The target is the gliding motility lipoprotein GldH from Alistipes.

Target sequence: MLLFVLALASCRPASQIVMRDVPALTWDSPAGIAFDPADSLGTSDLHVVVRYNGSFREDTLTLRIATCSPDSLRCEETLLLRIPPARTAAPLRSEYRIPYRRRVRFGRSAGYRMTFTPTRPVRGIESVGLQIEKSR

Starting minibinder: MVKKLSKEEFKEANKLAKKYGKKHGKDLVIIDGSRSEDGALFFVEDKKDGTIYLISEDELKESQ

Here is the predicted structure of the unmutated complex.
């Protein structure tokens, strides 16, 4: 009992990944996630996470990335993401984690959202999301 | 809709961040920001330690 409780506590939100599936044949609309910041006493490091397959034949993915506060305010930027070539060996899916922002202290403990919108229709992206990790 | 800030708006936002920072013992600079119909939201860096805050325009103005 006690060892399982300690293991569960160690899995608490020092790191979390929130993903949204997108239409892999053609992705052209906003993909949204919701997250609650894990540690109001410290800062978080954010990575954008992209999962993709061999149908993605480009070396870049340009996304509009918007952070939405619990008060429905938005801050949006456009980022060009350099994506490594997909692994072609079936059934493997490729994943890439791109540094986005470091040392972010969120002002609220819950109710944040982020949206990812490609600037053009794209094929071969299976999901997109955010890794939130406690800063050291 | 979300709009990028003009050069003039960005300059004014940095003036607000400077005043807000002085009141809170921080050396703040705006690194990104957007405006929607509900107001403006900024990513703001404290140059003393590199911490990045997500602060609304209304919050910055409370120290005026």
């Amino acid at each position: 009992m006690l060892l399982f409780v300690l293991a569960l506590a160690s899995c608490r939100p020092a790191s979390q990944i929130v993903m949204r599936d997108v239409p892999a044949l053609t992705w052209d609309s906003p993909a949204g996630i919701a997250f609650d910041p894990a540690d109001s006493l410290g800062t978080s490091d954010l990575h954008v996470v992209v999962r993709y397959n061999g149908s993605f034949r480009e070396d870049t993915l340009t996304l509009r990335i918007a952070t939405c506060s619990p008060d429905s305010l938005r801050c949006e930027e456009t980022l060009l993401l350099r994506i490594p070539p997909a692994r072609t060996a079936a059934p493997l899916r490729s994943e890439y984690r791109i540094p986005y922002r470091r040392r972010v202290r969120f002002g609220r403990s819950a109710g944040y959202r982020m949206t990812f919108t490609p600037t053009r229709p794209v094929r071969g992206i299976e999901s997109v999301g955010l890794q939130i990790e406690k800063s050291r | 809709m979300v709009k990028k800030l003009s050069k003039e708006e960005f300059k004014e936002a940095n003036k607000l961040a400077k005043k807000y920072g002085k009141k809170h013992g921080k050396d703040l600079v705006i690194i990104d920001g957007s405006r929607s119909e509900d107001g403006a939201l900024f990513f703001v860096e404290d140059k003393k330690d590199g911490t990045i805050y997500l602060i609304s325009e209304d919050e910055l103005k409370e120290s005026q």

All structures and binding effects here are computed estimates that await experimental confirmation.

## Mutant 1: Ala40Thr + Phe43Met

In the binder's second strand, Ala40 grazes target Leu73, and Phe43 rests against target Thr67, Cys75 and Arg101. Predicted affinity following these mutations turns out essentially unchanged, so the starting design remains the current lead.

Met43 keeps Cys75 and Arg101 but not Thr67, suggesting that a flexible hydrophobic chain can largely replace the ring. Binder Asp49 gains a salt bridge to target Arg103, while binder Asp32 and Leu54 lose contacts.

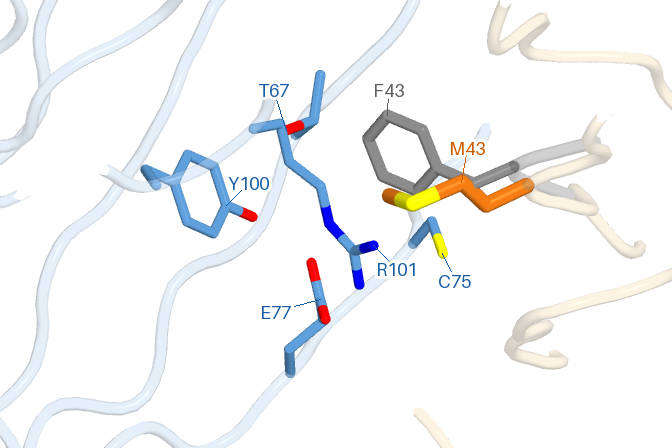
Phe43Met near target Thr67, Cys75 and Arg101, with the old side chain gray, the new one orange and target residues blue. Dashes in these pictures mark polar contacts in a single prediction; the text counts only contacts that most of the models share.

## Mutant 2: Phe43Asn + Asp49Asn

Binder Phe43 covers target Thr67, Cys75 and Arg101, and loop residue Asp49 makes a backbone hydrogen bond to target Arg103. The computed effect on affinity is strongly detrimental.

No reliable binding pose emerges. Small, polar asparagine probably covers the Phe43 patch poorly, though the lost charge at 49 may contribute.

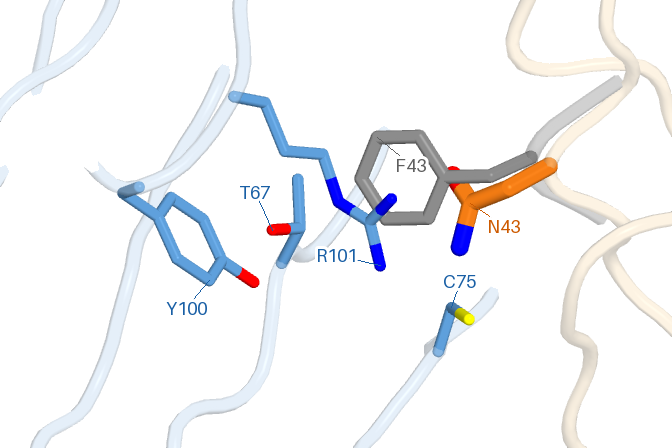
Phe43Asn, laid onto the earlier pose, near target Thr67, Cys75 and Arg101.

## Mutant 3: Ser36Trp + Thr51Gln + Leu54Phe

Binder Ser36 brushes target Leu73. In the third strand, Thr51 hydrogen-bonds to target Arg103 and Leu54 meets target Phe106 and Tyr112. The predicted effect on binding is very unfavorable.

The complex cannot be modelled with confidence. All three side chains grow, so crowding is plausible, but none can be singled out.

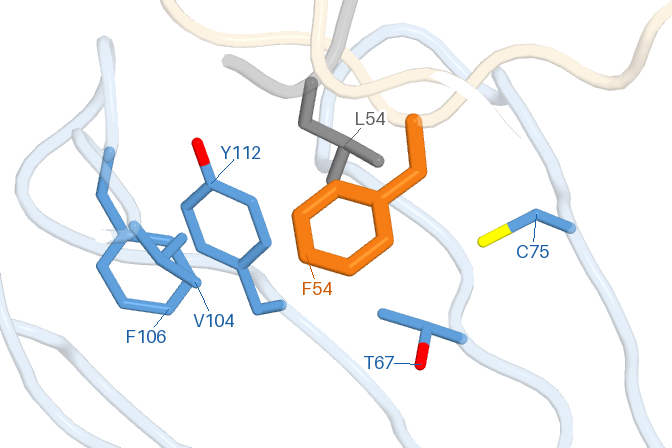
Leu54Phe near target Val104, Phe106 and Tyr112.

## Mutant 4: Val2His + Ile31Asp + Leu41Trp

Binder Val2 contacts target Arg74, Ile31 skims target Arg101, and Leu41 lies across target Leu73, Arg74 and Cys75. Of the two designs, the current lead is predicted to bind far better.

The mutant's placement is uncertain. Tryptophan may be too large for the Leu41 site, or aspartate may destabilize the binder's first strand.

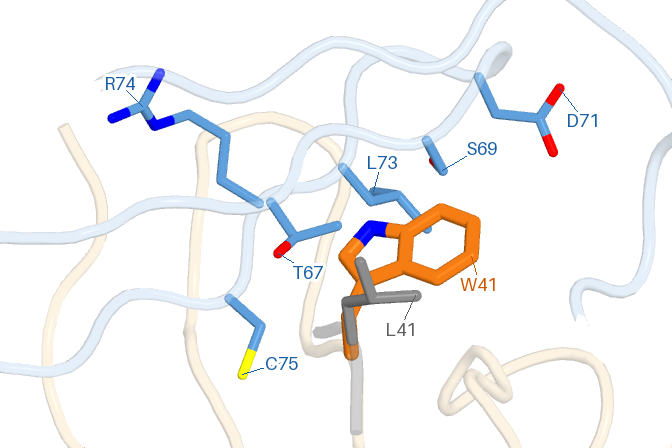
Leu41Trp, laid onto the earlier pose, near target Leu73, Arg74 and Cys75.

## Mutant 5: Asp49Thr + Tyr53Phe

Binder Asp49 has its backbone bond to target Arg103, and third-strand Tyr53 leans on target Arg105. Modelled affinity turns out lower.

Phe53 still meets Arg105, and binder Leu54 gains a backbone bond to it, but Thr49 only grazes Arg103. Losing a negative charge or a hydroxyl beside these arginines could be the cost.

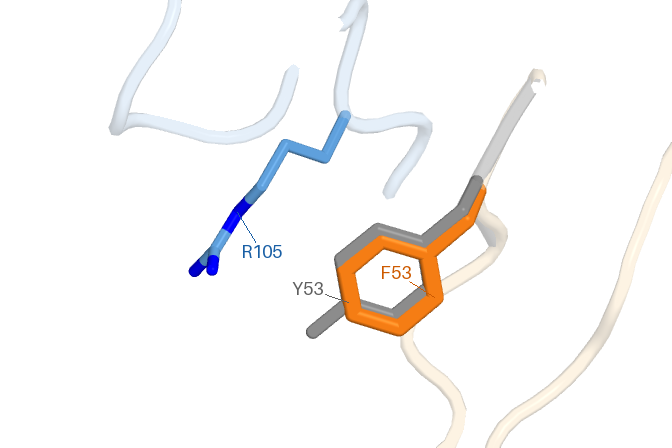
Tyr53Phe beside target Arg105.

## Mutant 6: Asp38Lys + Ile52Val

Binder loop residue Asp38 lightly touches target Ser72 and Leu73. Third-strand Ile52 pairs its backbone with target Arg103 and Arg105 and contacts Val104. The expected effect on affinity is beneficial, and this mutant becomes the current lead.

Lys38 settles against Ser72, while Val52 preserves the contacts of isoleucine. Lysine's longer reach may help, as may a more compact strand-favoring residue at 52. Their shares cannot be separated.

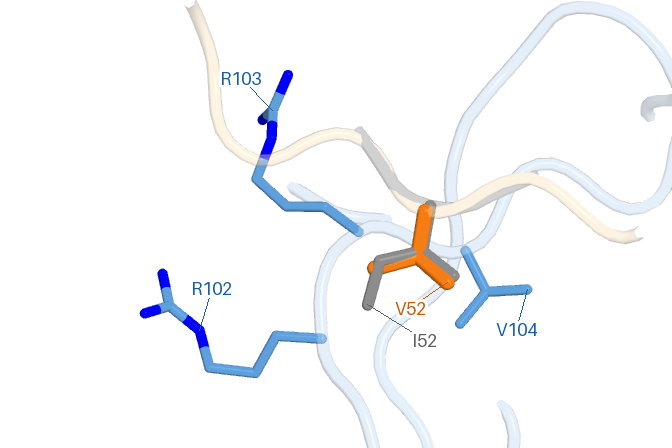
Ile52Val near target Arg102, Arg103 and Val104.

## Mutant 7: Thr51Asp

In the current lead's model, binder Thr51 makes only glancing contact with target Thr43, Arg103 and Arg105. The mutation's predicted effect on binding is about nil, and it is not kept.

Asp51 forms salt bridges with both arginines. Their benefit may be offset by the cost of shedding water and by aspartate's poor suitability for strands.

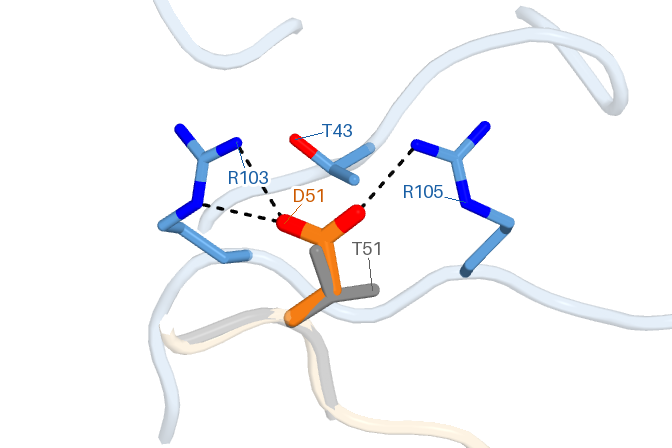
Thr51Asp near target Thr43, Arg103 and Arg105.

## Mutant 8: Val52Trp

Binder Val52 sits against target Val104, its backbone bonded to Arg103 and Arg105. Between this mutant and the current lead, the lead is by far the better predicted binder.

No dependable pose is found. The bulky indole probably keeps the two backbones from pairing.

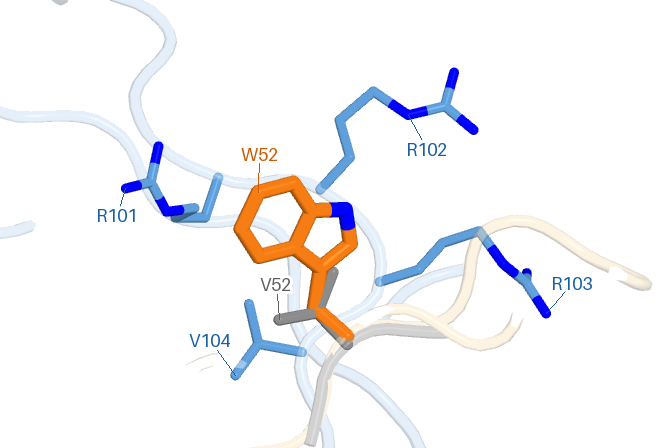
Val52Trp near target Arg101, Arg103 and Val104.

## Mutant 9: Ser34Thr + Gly39Ser + Val52Ala

Binder Ser34, in the first strand, touches target Cys75 and hydrogen-bonds to the Glu76 backbone. Gly39 skims target Leu73, and Val52 contacts target Val104 while pairing with Arg103 and Arg105. Computed affinity turns out much lower.

The binding arrangement is unresolved. Alanine offers less packing surface, while added atoms at 34 or 39 could disturb the binder's first two strands.

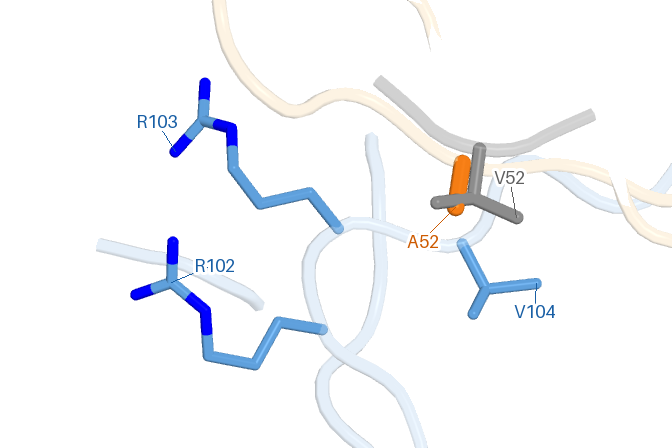
Val52Ala near target Arg102, Arg103 and Val104.

## Mutant 10: Asp32Glu

Binder Asp32, in the first strand, contacts target Cys75 and Glu77 and forms a salt bridge with Arg101. The predicted effect on affinity is beneficial, making this mutant the current lead.

Glu32 retains the Cys75 and Glu77 contacts, still sits near the like charge of Glu77, and loses the salt bridge. The contacts do not explain the gain.

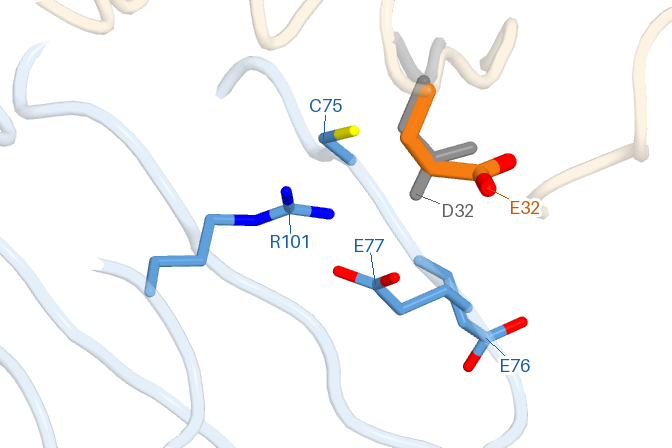
Asp32Glu near target Cys75, Glu77 and Arg101.

## Mutant 11: Phe42Trp + Gly50Ser + Thr51Ala

Binder Phe42 brushes target Cys75, Gly50 brushes target Arg102 and Arg103, and Thr51 hydrogen-bonds to Arg103 in this lead. The modelled effect on binding is strongly unfavorable.

Trp42 has no stable target contact, Ser50 adds none, and Ala51 gives up the hydrogen bond. Binder Phe43 also loses target Thr67. Such modest changes suggest that strain within the binder may contribute.

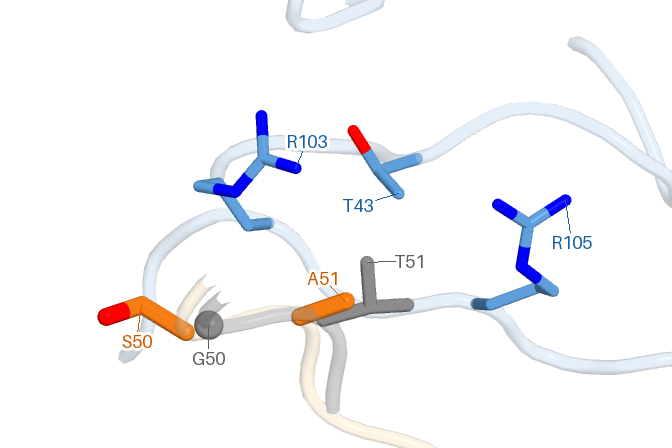
Thr51Ala and Gly50Ser near target Thr43, Arg103 and Arg105.

## Mutant 12: Ser63Ala

Ser63, in the binder's second helix, has no lasting contact with the target. Neither design is predicted to bind appreciably better, so the current lead stays.

Ala63 is likewise away from the interface, which probably explains the tie.

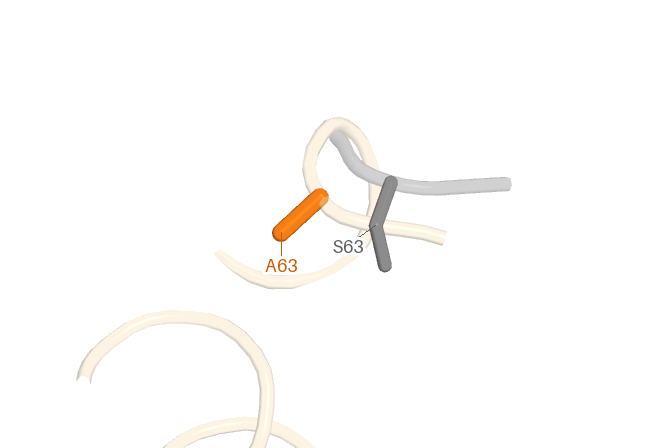
Ser63Ala, with no target residue close enough to draw.

## Mutant 13: Leu41Arg + Phe43Met

Binder Leu41 spans target Leu73, Arg74 and Cys75, and Phe43 adjoins it on target Thr67, Cys75 and Arg101. Predicted affinity turns out far lower.

No convincing complex forms in the model. Since Met43 is tolerated in mutant 1, Arg41 is the likelier cause, putting a charge on a hydrophobic contact beside target Arg74.

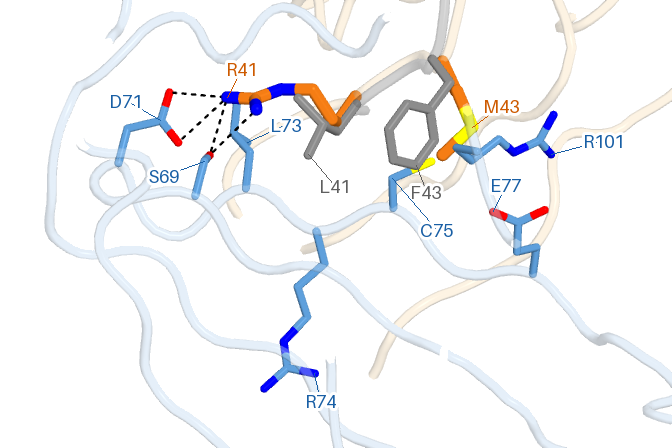
Leu41Arg and Phe43Met near target Leu73, Arg74, Cys75 and Arg101.

## Mutant 14: Val52Ala

Binder Val52, which contacts target Val104 and pairs with Arg103 and Arg105, now changes alone. The computed effect on affinity is detrimental.

Ala52 keeps these contacts, and binder Asp49 gains a salt bridge to Arg103. A lone methyl probably fills the site and supports the strand less well. The drop is smaller than in mutant 9, suggesting that the other mutations there also hurt.

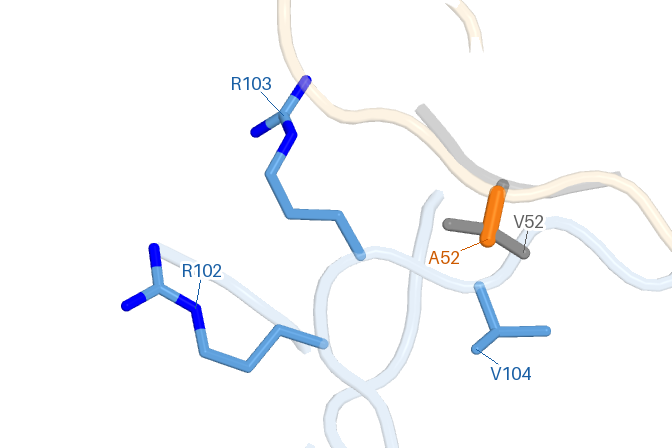
Val52Ala beside target Arg103 and Val104.

## Mutant 15: Lys3Arg

Lys3, in the binder's N-terminal loop, makes no consistent target contact. The expected effect on binding is negligible, and the current lead stands.

Arg3 keeps the positive charge and also fails to engage the target.

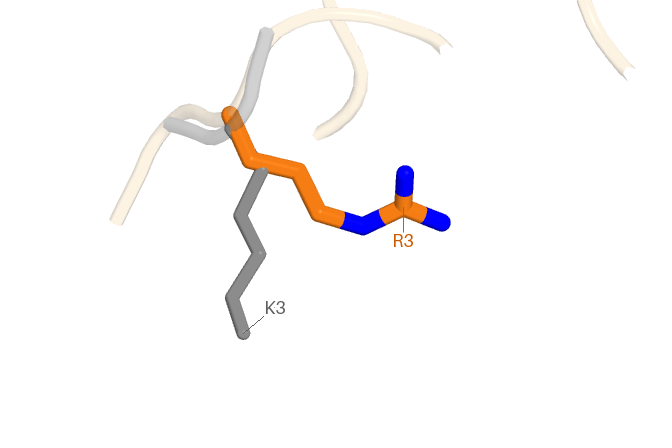
Lys3Arg, with no target residue near enough to show.

## Mutant 16: Val52Tyr

Binder Val52 lies against target Val104, between its backbone partners Arg103 and Arg105. Of the two designs, the better predicted binder is the current lead.

Tyr52 retains those contacts and reaches target Arg101, but binder Phe43 loses target Thr67. The ring may nudge the neighboring packing aside, a milder form of the crowding inferred for tryptophan.

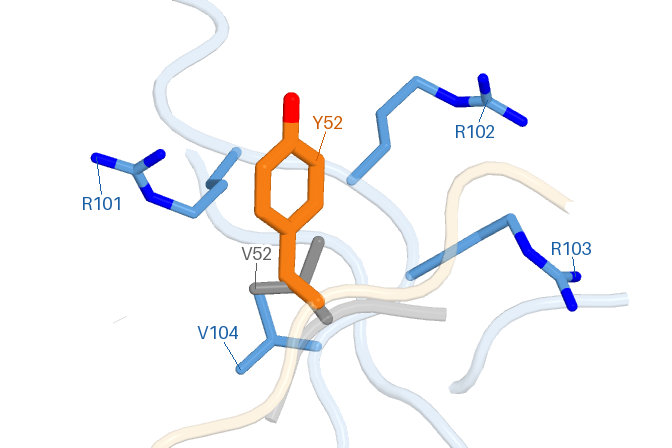
Val52Tyr near target Arg101, Arg103 and Val104.

## Mutant 17: Ser36Glu + Lys38Tyr + Phe43Ser

Binder Ser36 has no regular target contact in this lead, Lys38 touches target Ser72, and Phe43 covers target Thr67, Cys75 and Arg101. Modelled affinity turns out much lower.

The pose is unreliable. As in mutant 2, a small polar residue at 43 is a plausible cause, although neither mutant isolates it.

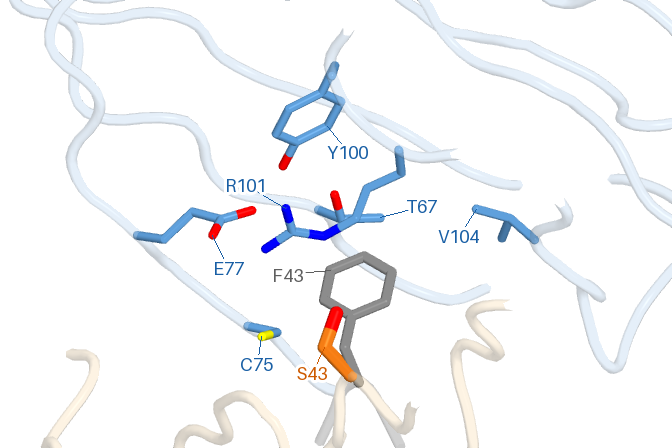
Phe43Ser near target Thr67, Cys75 and Arg101.

## Mutant 18: Glu32Lys + Asp49Gly

Binder Glu32 contacts target Cys75 and the like-charged Glu77, while Asp49 bonds through the backbone to target Arg103. Little effect on affinity is expected, and the current lead is retained.

Lys32 keeps both contacts without the repulsion, but Gly49 and binder Thr51 lose their hydrogen bonds to Arg103. A gain and a loss may cancel.

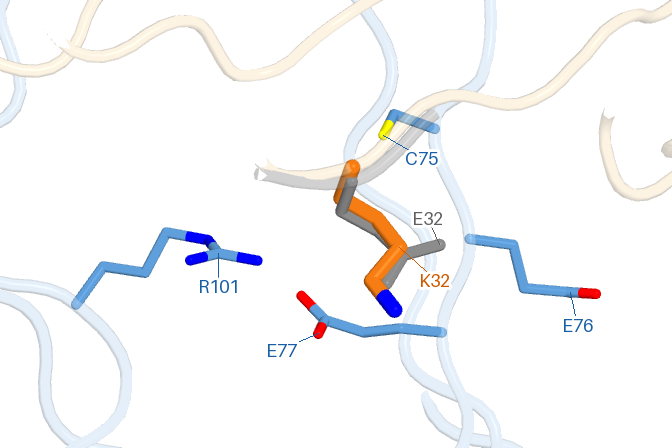
Glu32Lys near target Cys75, Glu77 and Arg101.

## Mutant 19: Val2Thr + Glu32Gln + Ser36Asn

Binder Val2 rests on target Arg74, Glu32 lies against target Cys75 and Glu77, and Ser36 has no persistent partner. The predicted effect on binding is favorable, and this mutant becomes the current lead.

Thr2 hydrogen-bonds to Arg74 and contacts target Glu76. Gln32 replaces the repulsion from Glu77 with a hydrogen bond, and Asn36 bonds to the target's Ser72 backbone. Binder Ser34 trades its Cys75 contact for a bond to the Arg74 backbone. Neutral polar groups seem to suit this strand, though no single mutation can take the credit.

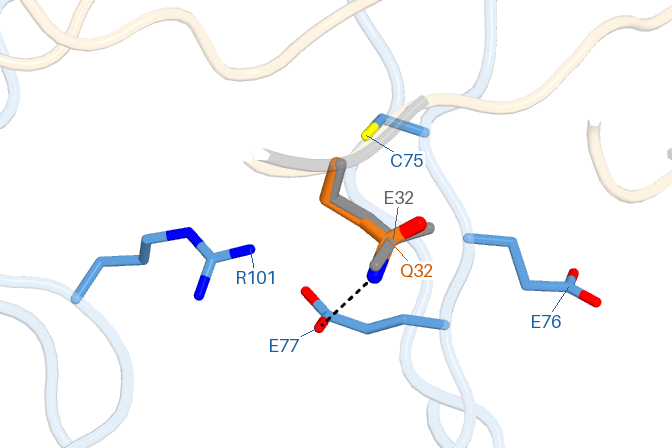
Glu32Gln near target Cys75, Glu76 and Glu77.

## The final design

The best design overall is mutant 19, carrying Val2Thr + Asp32Gln + Ser36Asn + Asp38Lys + Ile52Val relative to the start. It is predicted to bind far better than the starting design, with a confidently modelled interface.

Final sequence: MTKKLSKEEFKEANKLAKKYGKKHGKDLVIIQGSRNEKGALFFVEDKKDGTVYLISEDELKESQ

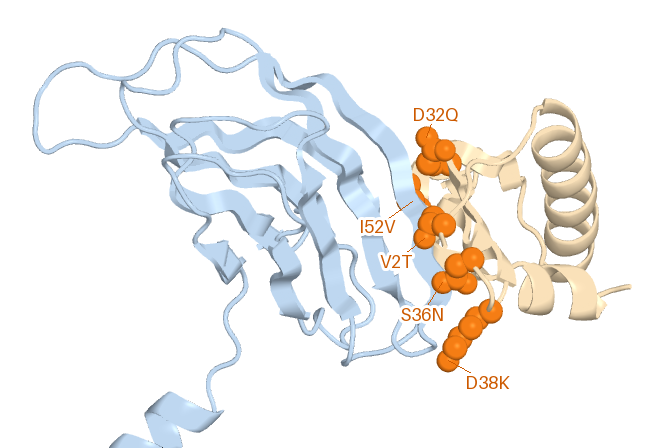
The final complex, with the target pale blue, the binder pale orange and side chains that differ from the start as orange spheres.

## What the predictions favor

The predictions favor a hydrophobic center, with binder Leu41 and Phe43 around target Cys75 and Leu54 against target Phe106 and Tyr112. Methionine appears tolerable at 43. Binder position 52 pairs with the backbone of target Arg103 and Arg105 and needs a compact, branched side chain such as valine, since alanine, tyrosine and especially tryptophan lower predicted affinity.

Along target Ser72 to Glu77, the favored pattern is neutral hydrogen bonding from binder Thr2, Gln32, Ser34 and Asn36, with Lys38 alongside. Binder Asp49, Thr51 and Tyr53 line target Arg103 and Arg105, where extra salt bridges bring no evident gain. Arginine or tryptophan at 41 and small polar residues at 43 look best avoided, although that evidence comes only from combined mutations.